Scientist: The target is a PepSY domain-containing protein from Acinetobacter, and the binder is an 86-residue minibinder.

Target sequence: MKKLVFMLWFAAAGLSHAGMNVETFLTAERQSITLGDSVEDMQMRMKASPITVNSYVLPQKDQKEDLAIDYTYEIENMRYVITVVNGKISQIQTENLNK

Starting design: GVTFTFDVDVDEKDDKTTYTITAKNDDTGKTKTITINLGSSEVFFEVDDITRIEDDVFLLTGTLYRRDGDDATPLLPIILIIDLNN

Here is the predicted structure of the unmutated complex.
């Protein structure tokens, strides 16, 4: 009886290196950032500059394209990717950058 | 008193445009760089205003537009805090 050794290759595809989705988090100054907050409140509570701002198109809805804006912050070994749609936070991803 | 420099560099490629905004305190040499990436050649960004709100902190407002032939349709505001110390 011979073993099949050829087919144990597996793609590491689907490894989620993206951060965790959360509904809220506390800033270093202990102010909450929460889904549904305005982008203006987010900016004032973060009290930090984002490192990048990325815009992209969301899937069409009634032939109208919504734009999403991802604000990326890196503060103290944490990465926050905050997605804003229609001026409000729709998604928050956090990632610990500790190595 | 204190002098500040703001630079906006635009890099356009086939399917995306990148804006690199650099703010500098000319007296201390502190800088902060923010990158805005647009994933469509039909969308562009313009800075509307930069207002100093604290010693080394600025509020930048700008607008994303979609090109529609000769017209530009405003899509979304972009609001950034530029803090040279954070």
């Amino acid at each position: 009886m011979k073993k099949l050794v050829f087919m144990l290759w597996f793609a590491a595809a689907g490894l989620s290196h993206a951060g965790m989705n959360v509904e809220t988090f506390l800033t270093a100054e202990r102010q909450s950032i929460t889904l549904g907050d305005s982008v203006e409140d987010m900016q004032m509570r973060m009290k930090a500059s984002p490192i990048t701002v990325n815009s992209y198109v969301l899937p069409q809805k009634d032939q109208k394209e919504d734009l999403a804006i991802d604000y990326t912050y890196e503060i103290e070994n944490m990465r926050y990717v905050i997605t804003v749609v229609n001026g409000k936070i729709s998604q928050i991803q956090t990632e610990n950058l500790n190595k | 008193g204190v002098t500040f420099t703001f630079d906006v560099d635009v890099d356009e490629k086939d399917d995306k445009t990148t804006y690199t905004i650099t703010a500098k305190n000319d007296d201390t040499g502190k800088t902060k760089t923010i990158t805005i990436n647009l994933g469509s050649s039909e969308v562009f960004f313009e800075v509307d205003d930069i207002t100093r709100i604290e010693d080394d902190v600025f509020l930048l407002t700008g607008t994303l537009y979609r090109r529609d032939g000769d017209d530009a349709t405003p899509l979304l505001p972009i609001i950034l805090i530029i803090d040279l110390n954070n």

How do they fit together?

Colleague: The structures and outcomes here are computed predictions, plausible but unconfirmed by measurement. The binder's third strand pairs with a target strand, its Thr35 and Asn37 making backbone hydrogen bonds to the target's Ile51, Val53 and Ser55. The binder's sixth strand reaches from the target's Leu67 and Ile69 past a helix bearing Glu40 and Gln43 to the loop around Ser49.

Scientist: For the first round, do I36W and N86W together damage binding?

Colleague: They do; binding is predicted to suffer. In the starting design, the binder's Ile36 rests against target Val53, while its terminal Asn86 hydrogen-bonds to the target backbone at Lys47 and Ser49. With both tryptophans, the binder has no reliable placement. Their bulk may be hard to accommodate, but neither can be blamed alone.

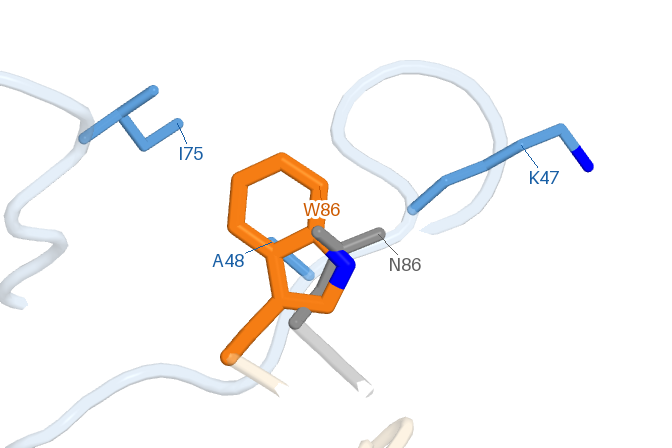
N86W beside target Lys47, Ala48 and Ile75, with the old side chain gray, the new one orange and target residues blue. Each close-up shows one of several predicted models, with close polar atoms joined by dashes; only those that persist from model to model count as bonds in the text.

Scientist: Would swapping the working design for the L75E and L80R variant improve our hit?

Colleague: No, a large predicted setback. On the binder's sixth strand, Leu75 only grazes target Leu67, but Leu80 sits against target Pro50 and Tyr71. The variant cannot be placed with confidence. Putting charges against these largely nonpolar surfaces is a plausible cause.

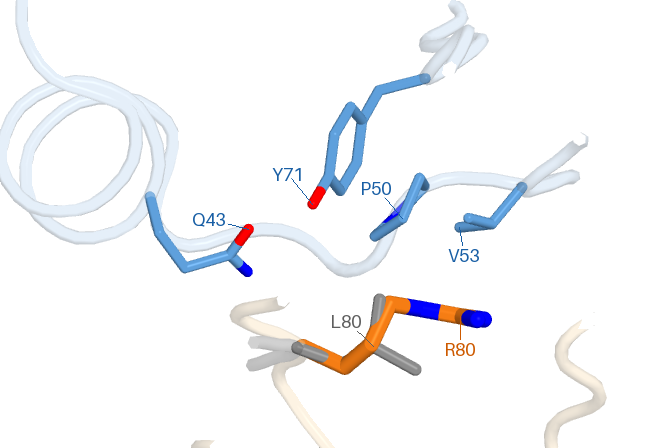
L80R with target Gln43, Pro50, Val53 and Tyr71.

Scientist: Would I34F hurt how this binder sticks?

Colleague: Yes, it's predicted to hurt. Ile34, on the binder's third strand, lies against target Ser49 and Pro50. With phenylalanine, no convincing complex emerges, perhaps because a rigid ring fits that loop less well than a compact, branched side chain.

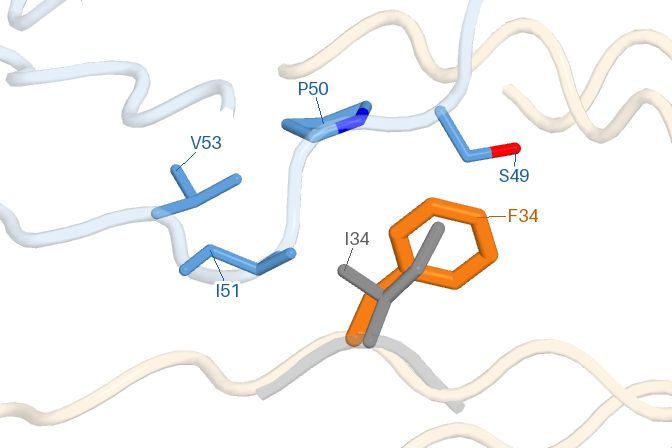
I34F laid onto the working design's pose, with target Ser49, Pro50, Ile51 and Val53.

Scientist: What happens when the binder carries I79P?

Colleague: Predicted binding improves greatly, and this becomes the working design. On the sixth strand, the binder's Ile79 leans on target Glu40 and makes a backbone hydrogen bond to Gln43. Proline keeps that bond, rests on target Val39 instead, and adds a backbone bond to Tyr71. The binder's Ile78 also settles against target Ile69. Proline restricts the backbone, so it may hold this stretch in a shape that suits the target.

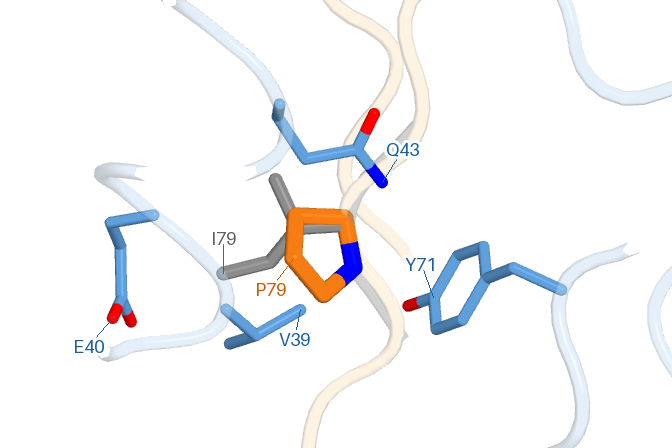
I79P with target Val39, Glu40, Gln43 and Tyr71.

Scientist: Do L80H and D83T together damage binding?

Colleague: They do; modelled binding suffers badly. In the working design's sixth strand, Leu80 lightly touches target Gln43, Pro50, Val53 and Tyr71, and the binder's Asp83 bonds through its backbone to target Ser49. The variant has no dependable pose to inspect. Histidine may be too polar for the leucine's place, though the threonine could also contribute.

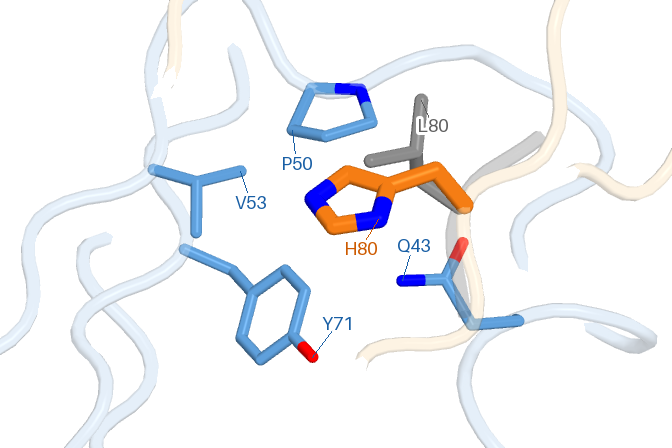
L80H with target Gln43, Pro50, Val53 and Tyr71.

Scientist: Would switching to the N37Y variant improve our hit?

Colleague: No, it's a predicted setback. The binder keeps its third-strand backbone pairing with target Val53 and Ser55. Tyrosine lies against target Thr52 and Asn54, but loses the hydrogen bond that asparagine makes to Asn54. That polar match seems worth more than the added surface.

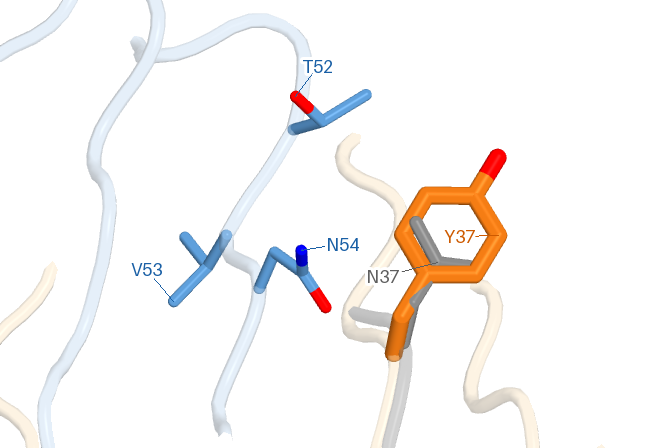
N37Y with target Thr52, Val53 and Asn54.

Scientist: Would I34R with L80F hurt how the binder sticks?

Colleague: Yes, it's predicted to hurt a great deal. The binder's residue 34 moves from target Ser49 and Pro50 to Ile51, while its Phe80 presses on target Val53 in place of leucine's light contacts. The whole binder shifts. It gains some packing elsewhere, but its losses include Thr35's backbone pairing with target Ile51 and Lys32's contact with target Ser49. Either larger side chain could be pushing it out of position.

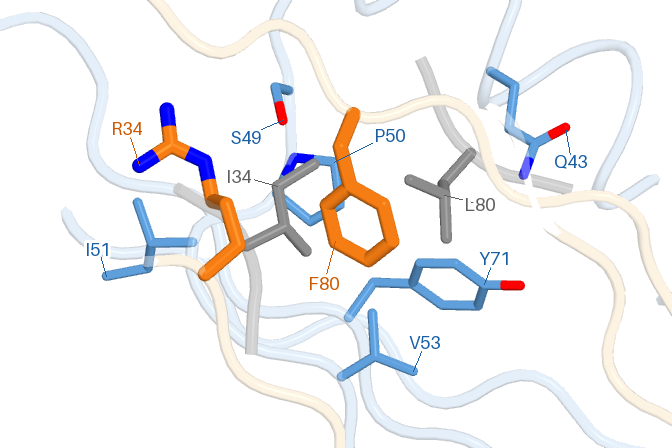
I34R and L80F with target Gln43, Ser49, Pro50, Ile51, Val53 and Tyr71.

Scientist: What happens to binding with P79W?

Colleague: It's expected to deteriorate sharply, so proline stays. Tryptophan behaves much like the original isoleucine, touching target Glu40 and keeping the backbone bond to Gln43, but lacking the Val39 contact and the Tyr71 bond. The binder's Ile81 also leaves target Ala48, and a new salt bridge from its Arg66 to target Glu65 doesn't compensate. This suggests that backbone shape matters more here than hydrophobic bulk.

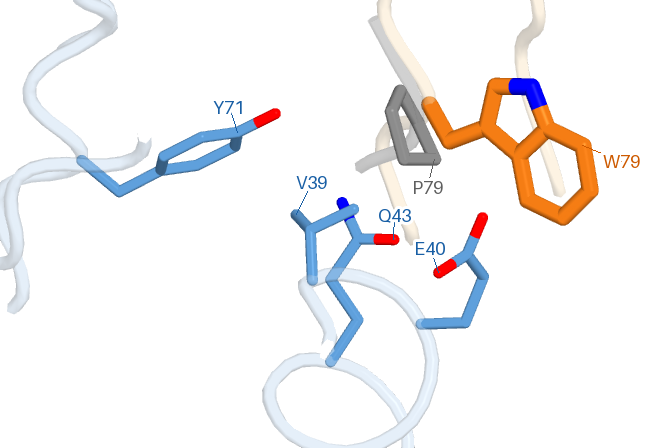
P79W with target Val39, Glu40, Gln43 and Tyr71.

Scientist: Does L59F damage binding in this round?

Colleague: It doesn't; predicted binding improves, and the mutation joins the working design. Leu59, on the binder's fifth strand, has no consistent target contact, whereas phenylalanine reaches Met44 on the target helix. Aromatic rings pack well against methionine, which probably outweighs losing the backbone bond from binder Pro79 to target Gln43.

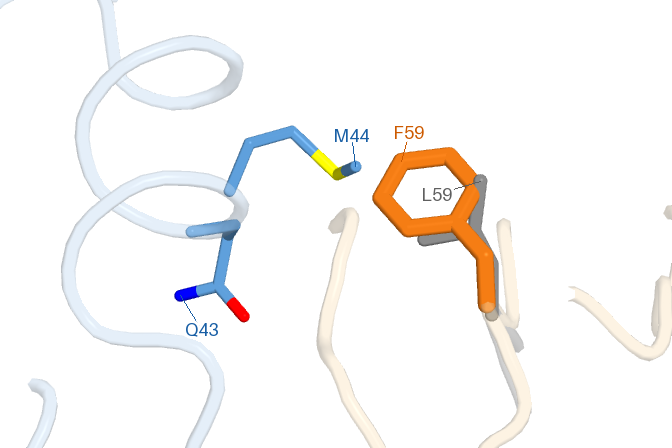
L59F with target Gln43 and Met44.

Scientist: Would trading the working design for the T35L and D83N variant improve our hit?

Colleague: Yes, a computed improvement, and both mutations carry forward. The binder's Leu35 keeps threonine's backbone pairing with target Ile51 and Val53 and adds packing against Thr52. Its Asn83 keeps the backbone bond to target Ser49 and adds a hydrogen bond to the backbone of Lys47, plausibly because an amide can donate where aspartate cannot. Some contacts fade: binder Ile36 with target Val53, binder Gly39 with target Ser55, and binder Asn86 with target Ala48. The gain can't be assigned to either mutation alone.

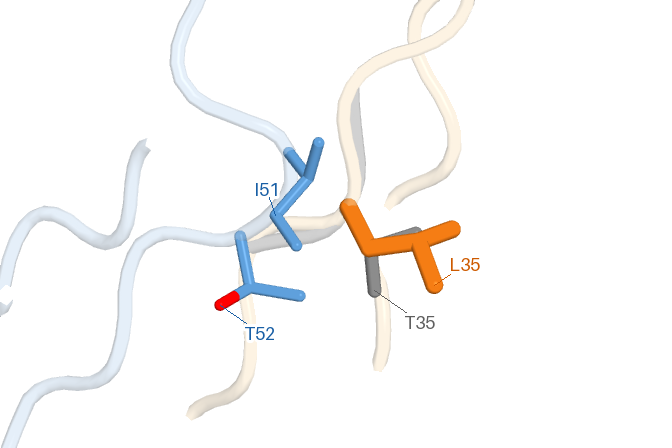
T35L with target Ile51 and Thr52.

Scientist: Would G39Q hurt how it sticks?

Colleague: No, no real effect is predicted. Gly39 sits in a binder loop and just brushes target Ser55. Glutamine only skims Ser55 and Tyr56, apparently finding little to hold, so the working design keeps glycine.

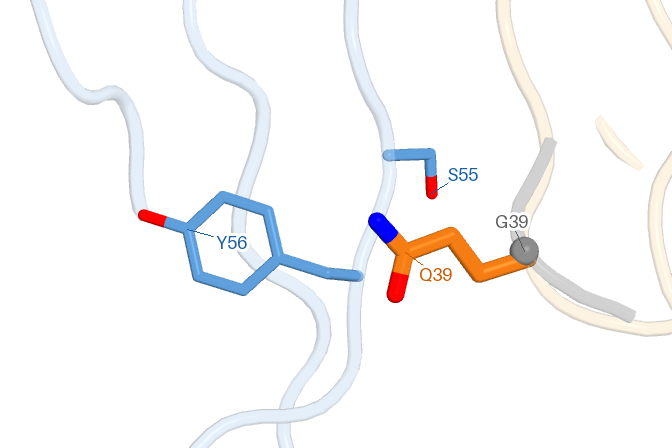
G39Q with target Ser55 and Tyr56.

Scientist: What happens when the binder carries L76A?

Colleague: Modelled binding stays level, and leucine remains. Shortening this sixth-strand side chain loosens its contact with target Leu67 and Ile69, while the binder's Ile78 gains contact with target Val53. That may compensate, or the leucine may simply contribute little.

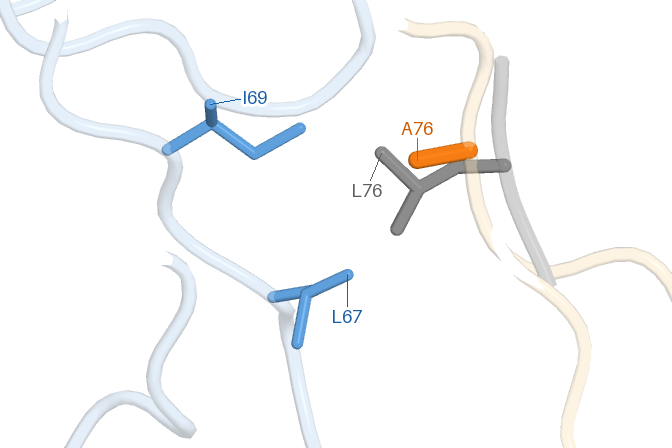
L76A with target Leu67 and Ile69.

Scientist: Does G39S damage binding?

Colleague: It doesn't; predicted binding is stable. Where the binder's loop glycine hardly meets target Ser55, serine hydrogen-bonds to that residue's backbone through both its own backbone and its side chain. The contacts don't explain why this brings no gain, and the mutation isn't kept.

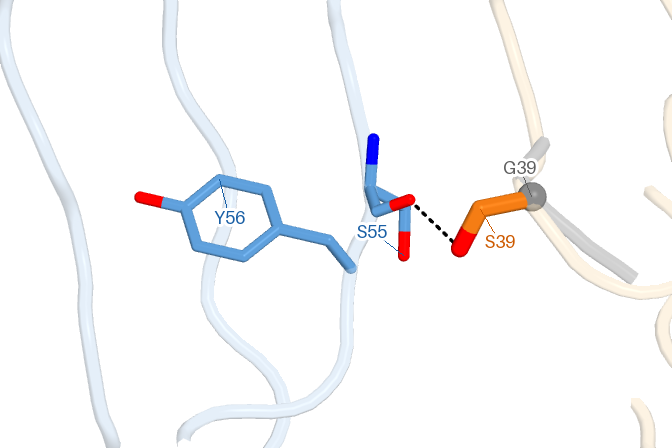
G39S with target Ser55 and Tyr56.

Scientist: Would moving to the I36M variant improve our hit?

Colleague: No, it's predicted to be a lateral change, so isoleucine stays. Ile36 on the binder's third strand now only grazes target Val53. The longer, flexible methionine makes firmer contact, and binder Leu80 gains packing against target Pro50, but binder Leu35 loses target Thr52. These changes may cancel.

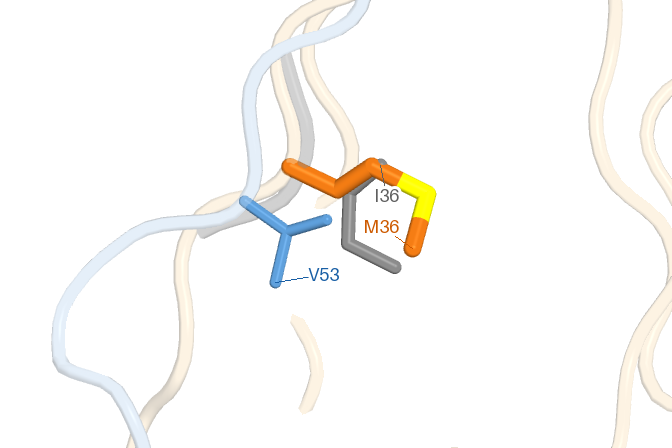
I36M with target Val53.

Scientist: Would I36V hurt the binder's grip?

Colleague: No, it's expected to make no real difference. Valine also sits more firmly against target Val53 than isoleucine does, and binder Pro79 regains its backbone bond to target Gln43. The position seems tolerant of modest nonpolar side chains, and the working design is unchanged.

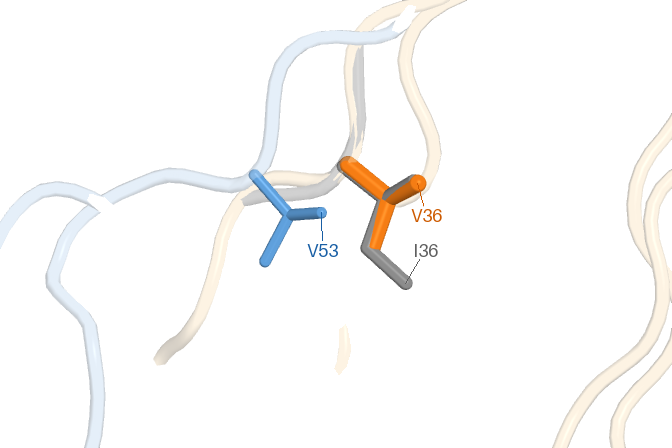
I36V with target Val53.

Scientist: What happens to binding with I78V?

Colleague: It's predicted to hold level, so isoleucine stays here too. Ile78 on the binder's sixth strand rests against target Ile69, whereas the shorter valine only brushes Val53, Ile69 and Tyr71. The bond from binder Pro79 to target Gln43 returns, possibly offsetting the looser fit.

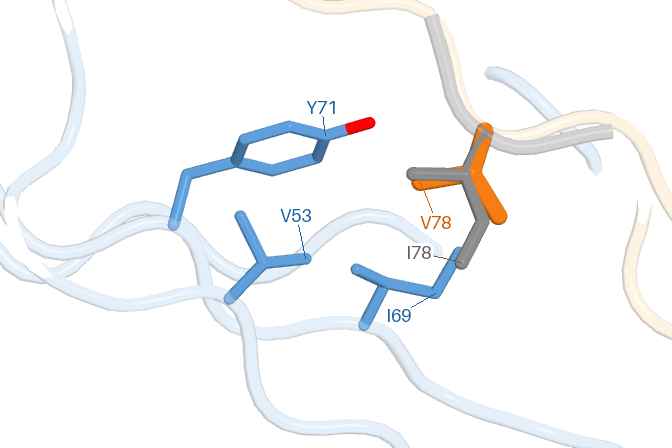
I78V with target Val53, Ile69 and Tyr71.

Scientist: Which design comes out best overall?

Colleague: The one carrying T35L, L59F, I79P and D83N. Its predicted binding is far better than the starting design's, and its interface is modelled with confidence.

Final design: GVTFTFDVDVDEKDDKTTYTITAKNDDTGKTKTILINLGSSEVFFEVDDITRIEDDVFFLTGTLYRRDGDDATPLLPIPLIINLNN

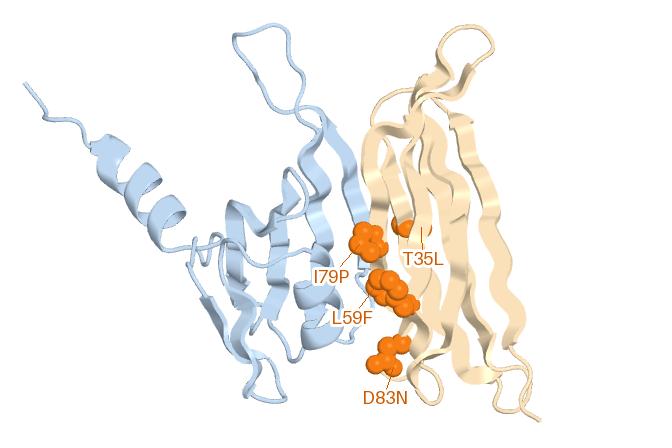
The whole final complex, with the target pale blue, the binder pale orange and side chains that differ from the start as orange spheres.

Scientist: So what does this target want from a binder?

Colleague: The predictions favor a strand paired with the target's backbone from Ile51 to Ser55. Along that binder strand, they prefer isoleucine at 34 against target Ser49 and Pro50, and asparagine at 37 to hydrogen-bond with target Asn54. On the sixth strand, the clearest preference is proline at 79, against target Val39 and with its backbone bonded to Tyr71.

They also favor phenylalanine at binder position 59, near target Met44, although in the final complex the binder's Ile53 is the clearer partner for that methionine. The binder's nonpolar Leu35 and neutral, polar Asn83 are favored as a pair, while its Ile81 and Asn86 help hold the target loop and its Glu54 forms a salt bridge with target Lys47.

Binder positions 36, 39, 76 and 78 tolerate the single mutations tried, without predicted gain. The predictions argue against phenylalanine at 34, tyrosine at 37, tryptophan at 79, and tryptophans at 36 and 86 together. They also favor leaving leucine at 80, since every variant replacing it fares far worse, though each carries a second mutation that could share the blame.